# Side-chain changes in a minibinder for a head-tail adaptor protein

The target was a head-tail adaptor protein, possibly a single domain of it: MPRRKDTKFVTFNDGILDICGVKGRKIAETKHCGIRFGFRTVGIKRFYEAKVLSNQIDEVVAILPVEDISTMDICMIGEKQYKIIQIQNKYDEMPPCLLLSLERVVTTYEDVRTDG

The starting design was a minibinder of 66 residues: SLPGVNEAAVVDEDEDVDDLLEQVKEIAGPGVSVRIERIGNNLFFYVFRDGVQTRQFVVMLRPLPQ

Backbone model:
Amino acid sequence: MPRRKDTKFVTFNDGILDICGVKGRKIAETKHCGIRFGFRTVGIKRFYEAKVLSNQIDEVVAILPVEDISTMDICMIGEKQYKIIQIQNKYDEMPPCLLLSLERVVTTYEDVRTDG
Amino acid sequence: SLPGVNEAAVVDEDEDVDDLLEQVKEIAGPGVSVRIERIGNNLFFYVFRDGVQTRQFVVMLRPLPQ
């Protein structure tokens, strides 16, 4: 009789984000659409606020790994735009994931994706 | 695909698939049917309610040491 183990599932149920490319200070393309994410703790946020005066970290989100993203891209969550301040590759975690440190954009980028 | 997955876990490759299925059903709740598909070292659990997929789990199988 096999012994049951309690499997530790990590969830990505806090929302859906898009990762978008920028050209000429405009959101010009969608690189990834509909990525599910989970929020991560406020403690990381406070730590970064103390270390980096000009960069505020408003949210940290975890996603399963995707390719072709960079800190030059904009993360969209609903109607909110975020700069991607840092991408941390957590390949040694269970499961492997990416942590995105996000700063809310005060002066929003013009979204021209629908102009095609 | 991994970006659309609701729940993800890593287990050793010798894990009992029937036990994993029971745990998936516990999380997903009553009234679901589950389809299992192995793609490489990933077990995907597609959860259906009333014929519509509502959730997707991935369990990544880690090779045993040695």

The site consisted mostly of target loops. One, from Arg4 to Asn13, offered positive charges, backbone hydrogen-bonding groups and the ring of Phe9. Others supplied the nonpolar Leu64, Met94 and Pro95, and a strand from Lys31 to Arg36 completed the surface.

In the starting binder, Asn6 and Ala8 formed backbone hydrogen bonds with target Phe12 and Val10, respectively. The binder's N-terminal loop covered target Leu64, its helix lay against target Arg4 and Thr7, and side chains from the helix and the first and fourth strands gathered around target Phe9.

All structures, and all effects of changes on binding, were computed rather than measured. Each mutant was made from the best design so far and compared with it.

## p.Leu2Thr and p.Gln56Ile

The mutant carrying p.Leu2Thr and p.Gln56Ile was predicted to bind far worse than the starting design. Binder Leu2 had rested on target Leu64, whereas Gln56, in the binder's fourth strand, had no consistent partner. The mutant could not be placed reliably on the target, and the effects of the two changes could not be separated.

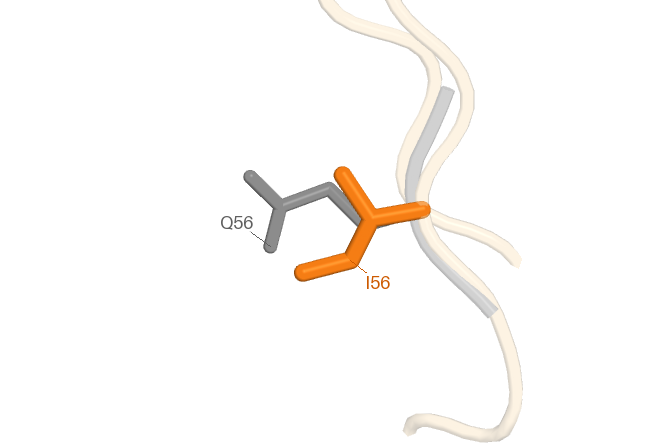
The p.Gln56Ile change on the earlier pose, old side chain gray and new orange; target residues, blue in other close-ups, are too distant to appear. Throughout, dashed lines are the polar contacts of just the one model drawn; the text goes by what most predictions agree on, which may be fewer bonds.

## p.Gln23Ser and p.Arg62Leu

With p.Gln23Ser and p.Arg62Leu, the modelled interaction became much weaker. From the binder's helix, Gln23 had hydrogen-bonded to target Thr7 and to the backbone of target Lys5 and Thr7; binder Arg62 had lain against target Met94. Serine may be too short to reach the same groups, although no dependable pose emerged to show this.

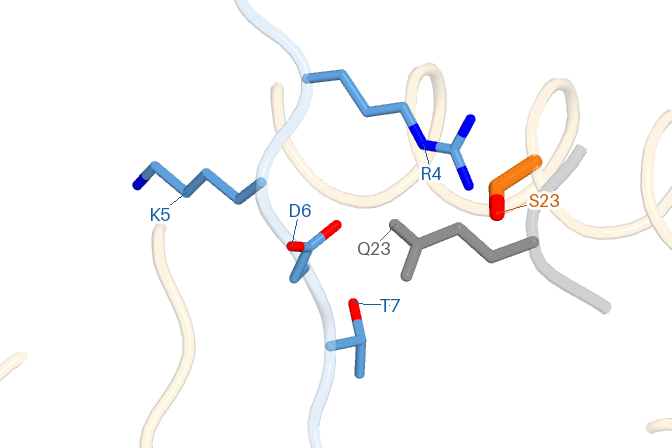
The p.Gln23Ser change on the earlier pose, with target Arg4, Lys5, Asp6 and Thr7.

## p.Val11Ala and p.Glu15Gly

Combining p.Val11Ala with p.Glu15Gly was computed to be strongly unfavorable. Binder Val11 had only grazed target Thr7, but Glu15, in a binder loop, had formed a salt bridge with target Lys5. Glycine removes that charge and loosens the backbone, either of which might have contributed. The mutant's position was uncertain.

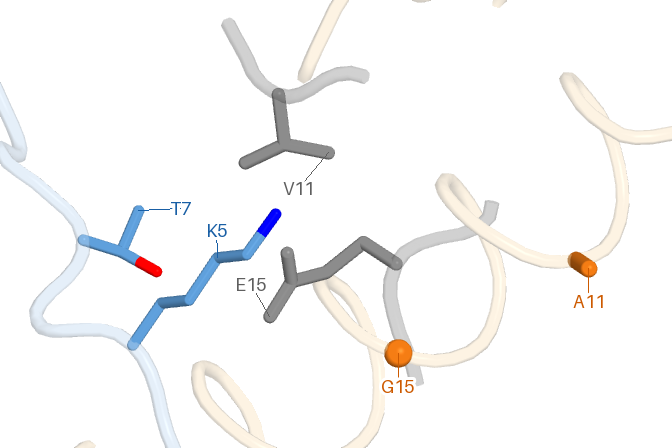
The p.Glu15Gly and p.Val11Ala changes on the earlier pose, near target Lys5 and Thr7.

## p.Leu2Ile and p.Arg55Gln

By the model, p.Leu2Ile with p.Arg55Gln made the design far less likely to bind. The first change altered the branching of a side chain that had touched target Leu64; the second removed a charge that had only skirted target Asn13. No reliable pose resulted, and these modest contacts did not explain so large a loss.

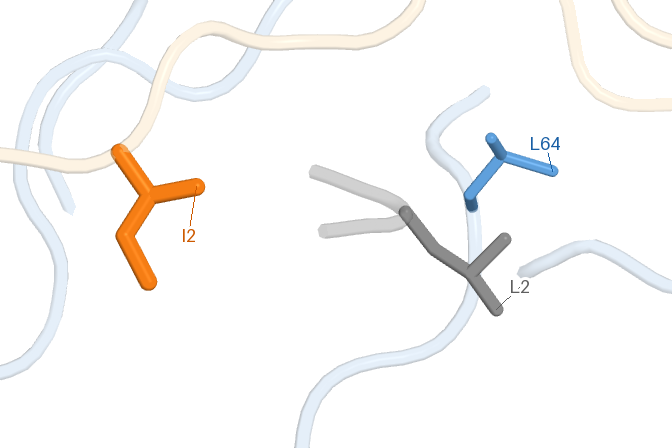
The p.Leu2Ile change on the earlier pose, beside target Leu64.

## p.Glu15Arg and p.Leu20Ser

Predicted binding was much worse after p.Glu15Arg and p.Leu20Ser. Binder Glu15 had paired with target Lys5, and Leu20, in the binder's helix, had leaned on target Thr7. Repulsion from the lysine and loss of nonpolar surface were both plausible causes, but the new arrangement was unresolved. The starting design remained the best so far.

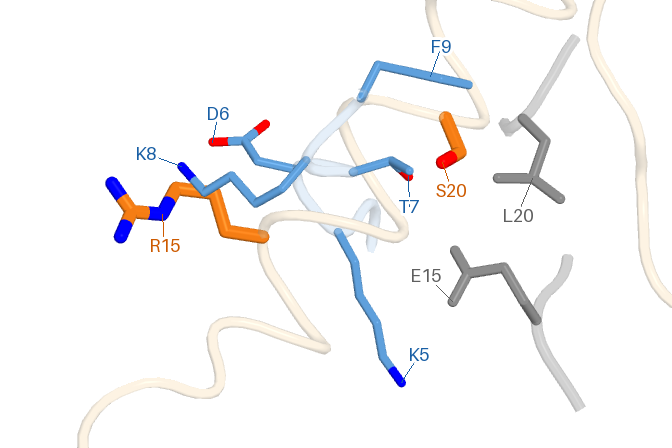
The p.Leu20Ser and p.Glu15Arg changes on the earlier pose, along target Lys5 to Phe9.

## p.Pro3Tyr and p.Ile27Arg

The mutant carrying p.Pro3Tyr and p.Ile27Arg was predicted to bind better, and both changes were carried forward. Binder Pro3 had touched target Ile35 and made a backbone hydrogen bond with target Arg36. Tyrosine kept these contacts, extended to target His32 and Val66, and hydrogen-bonded to the histidine. Its broad ring and hydroxyl group suit a patch of such mixed polarity.

In the binder's helix, Arg27 lay against target Phe9 as isoleucine had, while Leu20 largely lost contact with target Thr7. Arginine can meet an aromatic ring with either its aliphatic stem or its flat, charged tip, so both changes could have contributed.

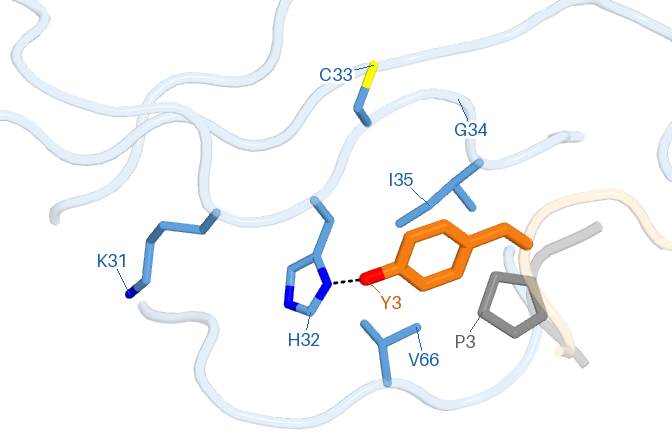
The p.Pro3Tyr change, with target Lys31 to Ile35 and Val66.

## p.Tyr3Ile and p.Val11His

Introducing p.Tyr3Ile and p.Val11His greatly weakened the modelled interaction. Isoleucine lacks the ring and hydroxyl of binder Tyr3, which had engaged target His32. Histidine put a larger, polar group in the binder's first strand, where valine had brushed target Thr7. Loss of the tyrosine was a reasonable explanation, but there was no trustworthy pose to support it.

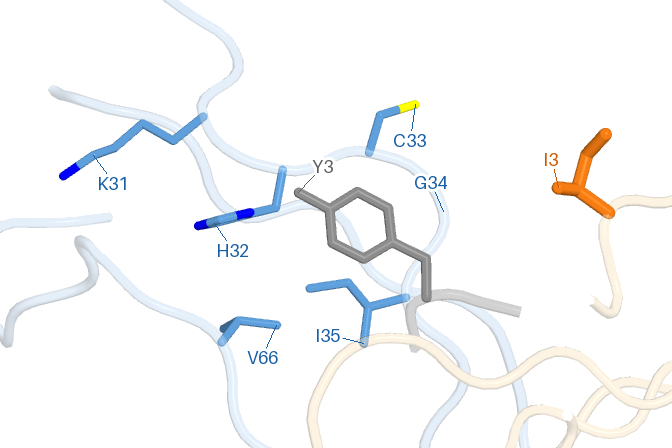
The p.Tyr3Ile change on the earlier pose, facing target His32, Ile35 and Val66.

## p.Ala8Lys and p.Val59Ile

Together, p.Ala8Lys and p.Val59Ile were computed to be highly unfavorable. Binder Ala8 had fitted against target Leu64 and Pro95 while bonding to the backbone of target Val10. The mutant adopted a different pose, in which Lys8 had no steady partner and binder residue 59 had moved from target Phe9 to target Phe12 and Arg36. A long, charged side chain probably could not occupy alanine's small nonpolar niche.

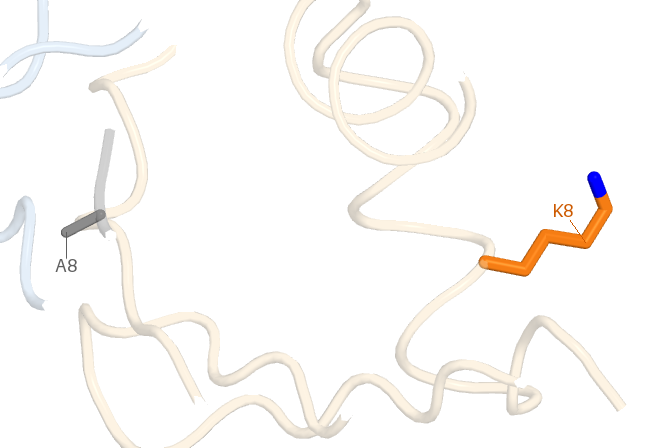
The p.Ala8Lys change, with the old binder laid onto the new pose and no target residue close enough to draw.

## p.Leu20Phe and p.Arg55Lys

A design with p.Leu20Phe and p.Arg55Lys was much less likely to bind, by the model. Binder Leu20 and Arg55 had made only glancing contact with target Thr7 and Asn13, respectively, and the mutant had no well-defined placement. The contacts did not account for the result.

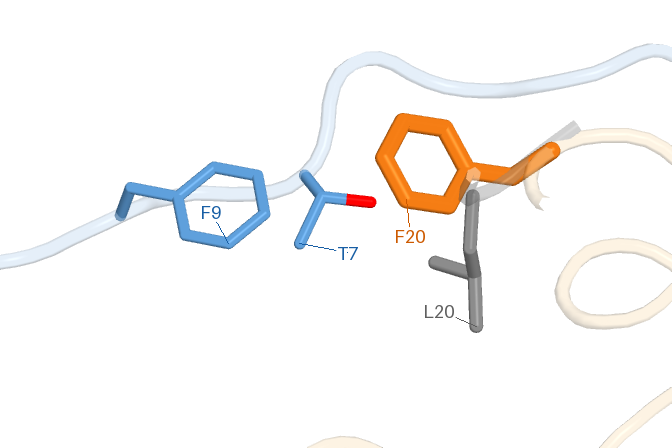
The p.Leu20Phe change on the earlier pose, near target Thr7 and Phe9.

## p.Tyr3Met and p.Asp19Gln

The modelled interaction weakened sharply with p.Tyr3Met and p.Asp19Gln. Methionine is flexible and a poor hydrogen-bonding partner, so it may not have replaced tyrosine against target His32. Glutamine removed a negative charge from the binder's helix beside target Arg4. With the pose in doubt, neither explanation could be preferred.

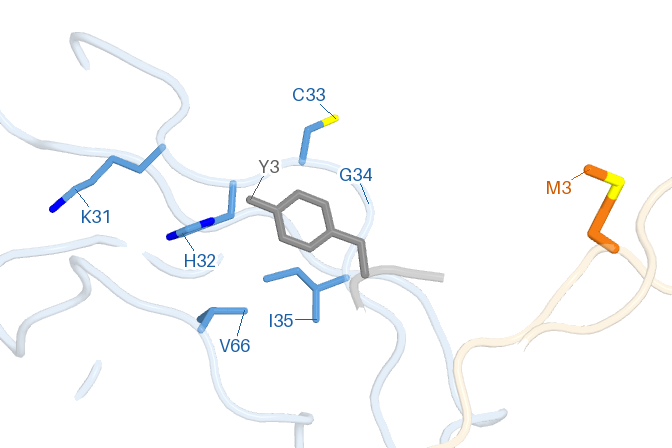
The p.Tyr3Met change on the earlier pose, with target His32, Ile35 and Val66.

## p.Glu22Tyr and p.Arg27Leu

The pair p.Glu22Tyr and p.Arg27Leu gave far worse predicted binding. Both lay in the binder's helix, where Glu22 had scarcely reached target Arg4 and Arg27 had rested on target Phe9. Leucine cannot offer a cation to that ring, and tyrosine lacks glutamate's attraction to arginine. Either loss may have mattered, though the mutant's geometry was unreliable.

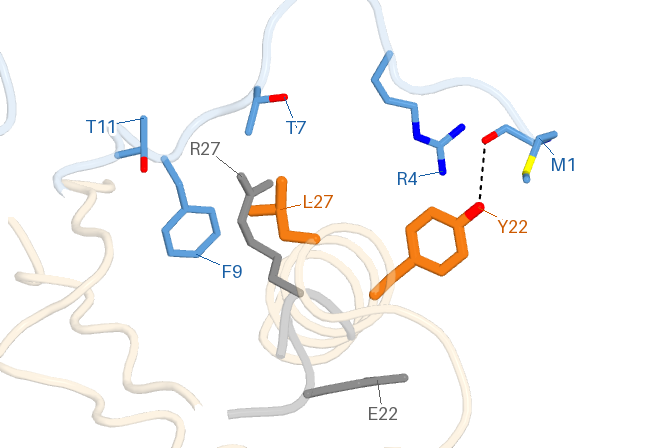
The p.Arg27Leu and p.Glu22Tyr changes, with target Met1, Arg4, Thr7, Phe9 and Thr11.

## p.Leu2Ile and p.Tyr3Asp

By the model, p.Leu2Ile and p.Tyr3Asp left the design far less likely to bind. Binder Ile2 still met target Leu64, but binder Asp3 only skimmed target Cys33 to Arg36, without the hydrogen bonds to target His32 and Arg36. Binder Asn6 also lost its packing against that arginine. The pattern suggested that a short, charged side chain covered this strand poorly.

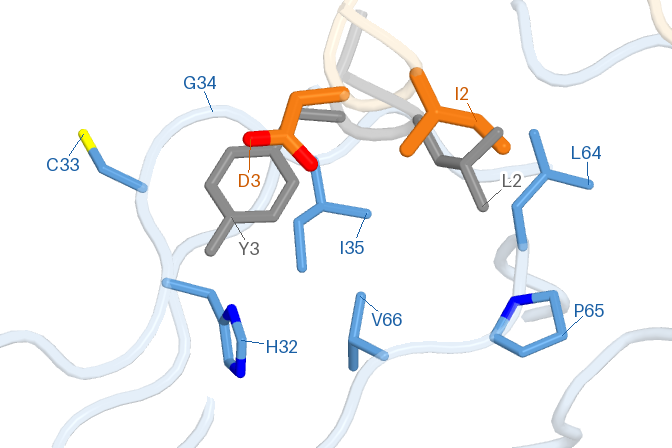
The p.Tyr3Asp and p.Leu2Ile changes, with target His32 to Ile35 and Leu64 to Val66.

## p.Leu2Thr and p.Val58Leu

Combining p.Leu2Thr with p.Val58Leu was computed to be favorable, and this mutant became the best design so far. Binder Thr2 kept the contact with target Leu64, and Leu58, in the binder's fourth strand, touched target Phe9 and Leu64 only lightly, as valine had. Binder Tyr3 lost its packing on target Val66.

These contacts offered no clear reason for the gain. Thr2 had earlier accompanied a large predicted loss, with a different partner change and parent design, which illustrates how little one pair says about either member.

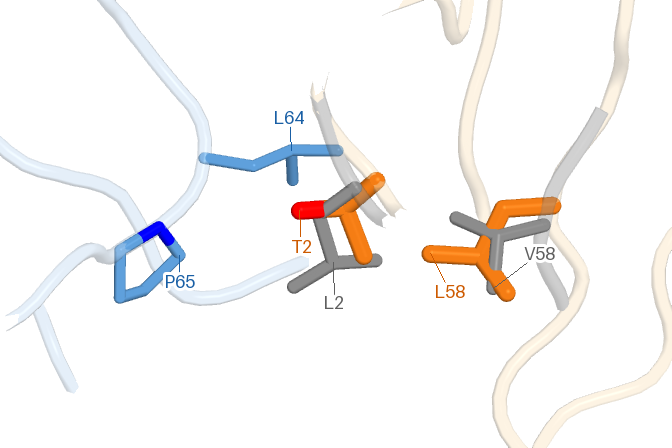
The p.Leu2Thr and p.Val58Leu changes, with target Leu64 and Pro65.

## p.Tyr3Asn and p.Asp19Tyr

The mutant bearing p.Tyr3Asn and p.Asp19Tyr was predicted to bind much worse. Binder Tyr3 had spanned target His32, Cys33 and Ile35, and asparagine, though able to hydrogen-bond, was probably too small to do likewise. The other change replaced the carboxylate beside target Arg4 with a bulky neutral ring. No convincing pose was found.

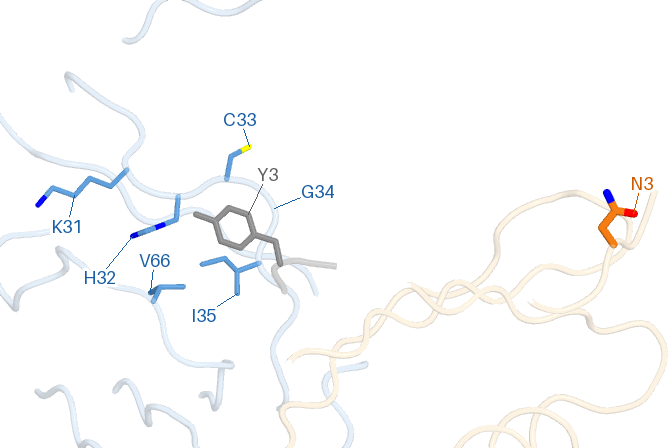
The p.Tyr3Asn change on the earlier pose, beside target Lys31 to Ile35 and Val66.

## p.Tyr3Ile and p.Ala9Asp

With p.Tyr3Ile and p.Ala9Asp, the modelled interaction became far weaker. The binder again lost its ring against target His32, and its first strand gained a charge where Ala9 had touched target Phe9. Burying a carboxylate against a nonpolar ring is generally costly, so both changes may have hurt. The mutant's contacts could not be assigned.

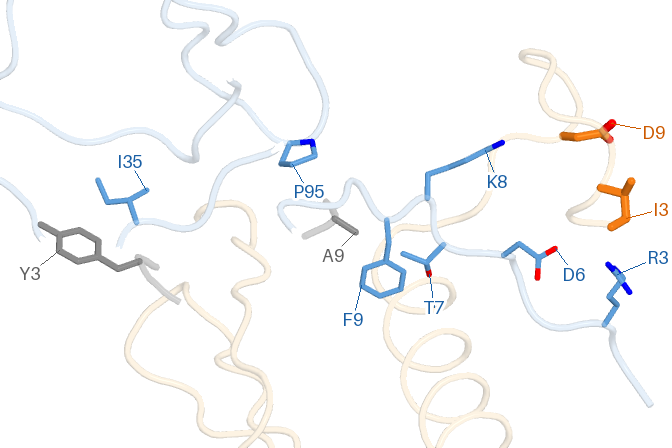
The p.Tyr3Ile and p.Ala9Asp changes on the earlier pose, with target residues including Phe9, Ile35 and Pro95.

## p.Ala8Thr and p.Asp19Phe

The changes p.Ala8Thr and p.Asp19Phe were computed to be very unfavorable. Binder Thr8 retained the backbone bond to target Val10 and the contact with target Pro95, but exchanged target Leu64 for Phe12. Binder Phe19 stayed against target Arg4, while binder Gln23 lost a hydrogen bond to target Thr7 and gained contact with target Asp6. Added bulk may have disturbed the fit of either the strand or the helix.

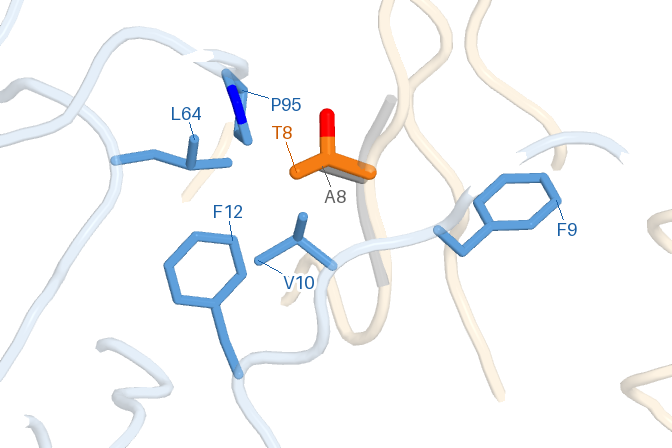
The p.Ala8Thr change among target Phe9, Val10, Phe12, Leu64 and Pro95.

## p.Leu20Val and p.Arg27Lys

Predicted binding was essentially unchanged by p.Leu20Val and p.Arg27Lys, and they were not carried forward. Binder Val20 remained at the fringe of target Thr7, binder Lys27 preserved the packing on target Phe9, and binder Gln23 gained contact with target Asp6. Lysine shares arginine's long stem and positive charge, which may explain the tolerance.

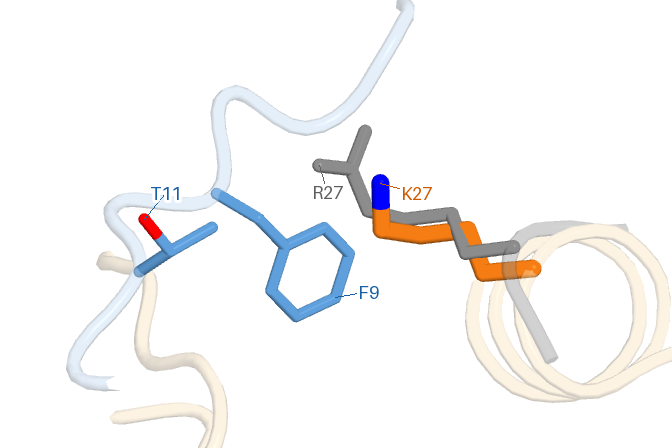
The p.Arg27Lys change beside target Phe9 and Thr11.

## p.Val5Trp and p.Asp19Glu

A design with p.Val5Trp and p.Asp19Glu was far less likely to bind, by the model. The new side chains kept their respective partners, target Leu64 and Arg4, and binder Leu20 settled against target Thr7. However, binder Thr2 left target Leu64, and binder Tyr3 lost both its packing and its hydrogen bond with target His32. The large indole may have displaced its neighbors in the loop.

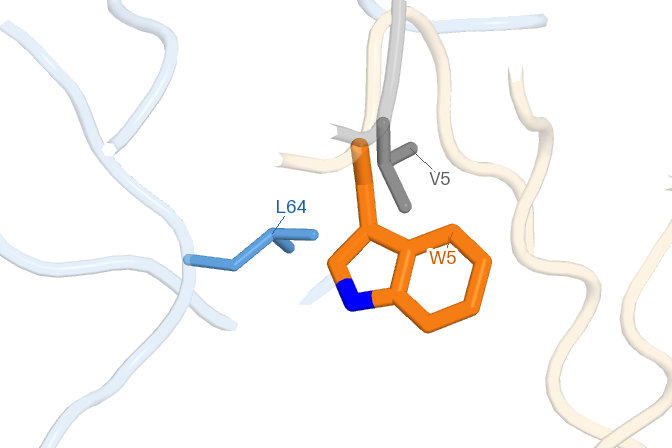
The p.Val5Trp change against target Leu64.

## p.Val5Asn and p.Asn6Thr

Introducing p.Val5Asn and p.Asn6Thr made the modelled interaction much weaker. Binder Val5 had covered target Leu64, while binder Asn6 had hydrogen-bonded to target Phe12 and Asn13 and lain against target Arg36. A polar amide might suit the leucine poorly, and branched threonine might distort the bonded segment, but the pose was too uncertain to tell.

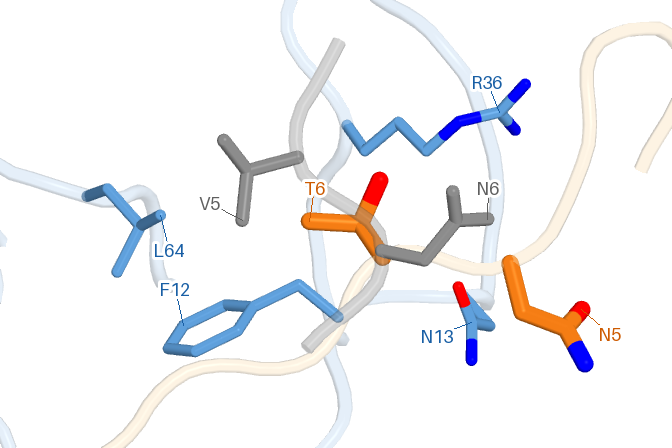
The p.Asn6Thr and p.Val5Asn changes, with target Phe12, Asn13, Arg36 and Leu64.

## The resulting design

The best design overall carried p.Leu2Thr, p.Pro3Tyr, p.Ile27Arg and p.Val58Leu: STYGVNEAAVVDEDEDVDDLLEQVKERAGPGVSVRIERIGNNLFFYVFRDGVQTRQFLVMLRPLPQ

It was predicted to bind far better than the starting design, and its interface was modelled with confidence.

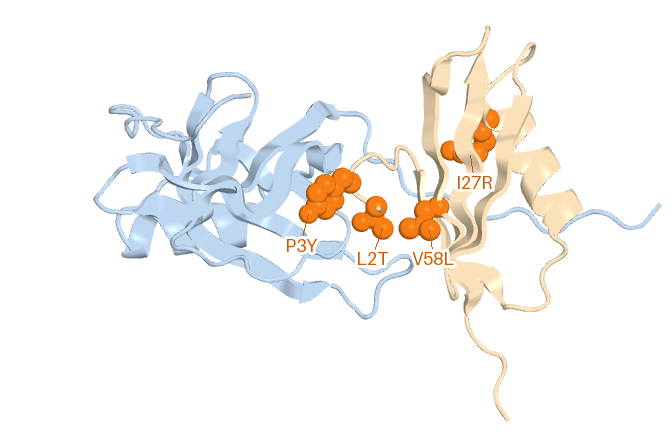
The whole complex, target pale blue and binder pale orange, with side chains that differ from the start as orange spheres.

## What the target wants from a binder

The predictions favored a binder whose residues 2 to 10 followed the target closely, with backbone hydrogen bonds from positions 3, 6 and 8 to target Arg36, Phe12 and Val10. Tyrosine was preferred at position 3, where it reached target His32. Compact side chains suited the close contacts: binder Thr2, Val5 and Ala8 at target Leu64, and binder Ala9 at target Phe9. Binder Asn6 supplied a polar partner for target Asn13.

Around this segment, the favored design set Phe57, Val59 and a long, positive side chain at position 27 against target Phe9. Binder Val10 and Met60 gave target Pro95 nonpolar cover, while binder Asp19 and Gln23 met target Arg4 and Thr7.

The predictions argued against replacing the binder's Tyr3 or Asp19, enlarging Ala8, charging position 9, shortening Gln23, or making position 5 bulky or polar. Because every mutant carried two changes, these preferences were inferred from pairs, with the clearest structural support for tyrosine at position 3 and alanine at position 8.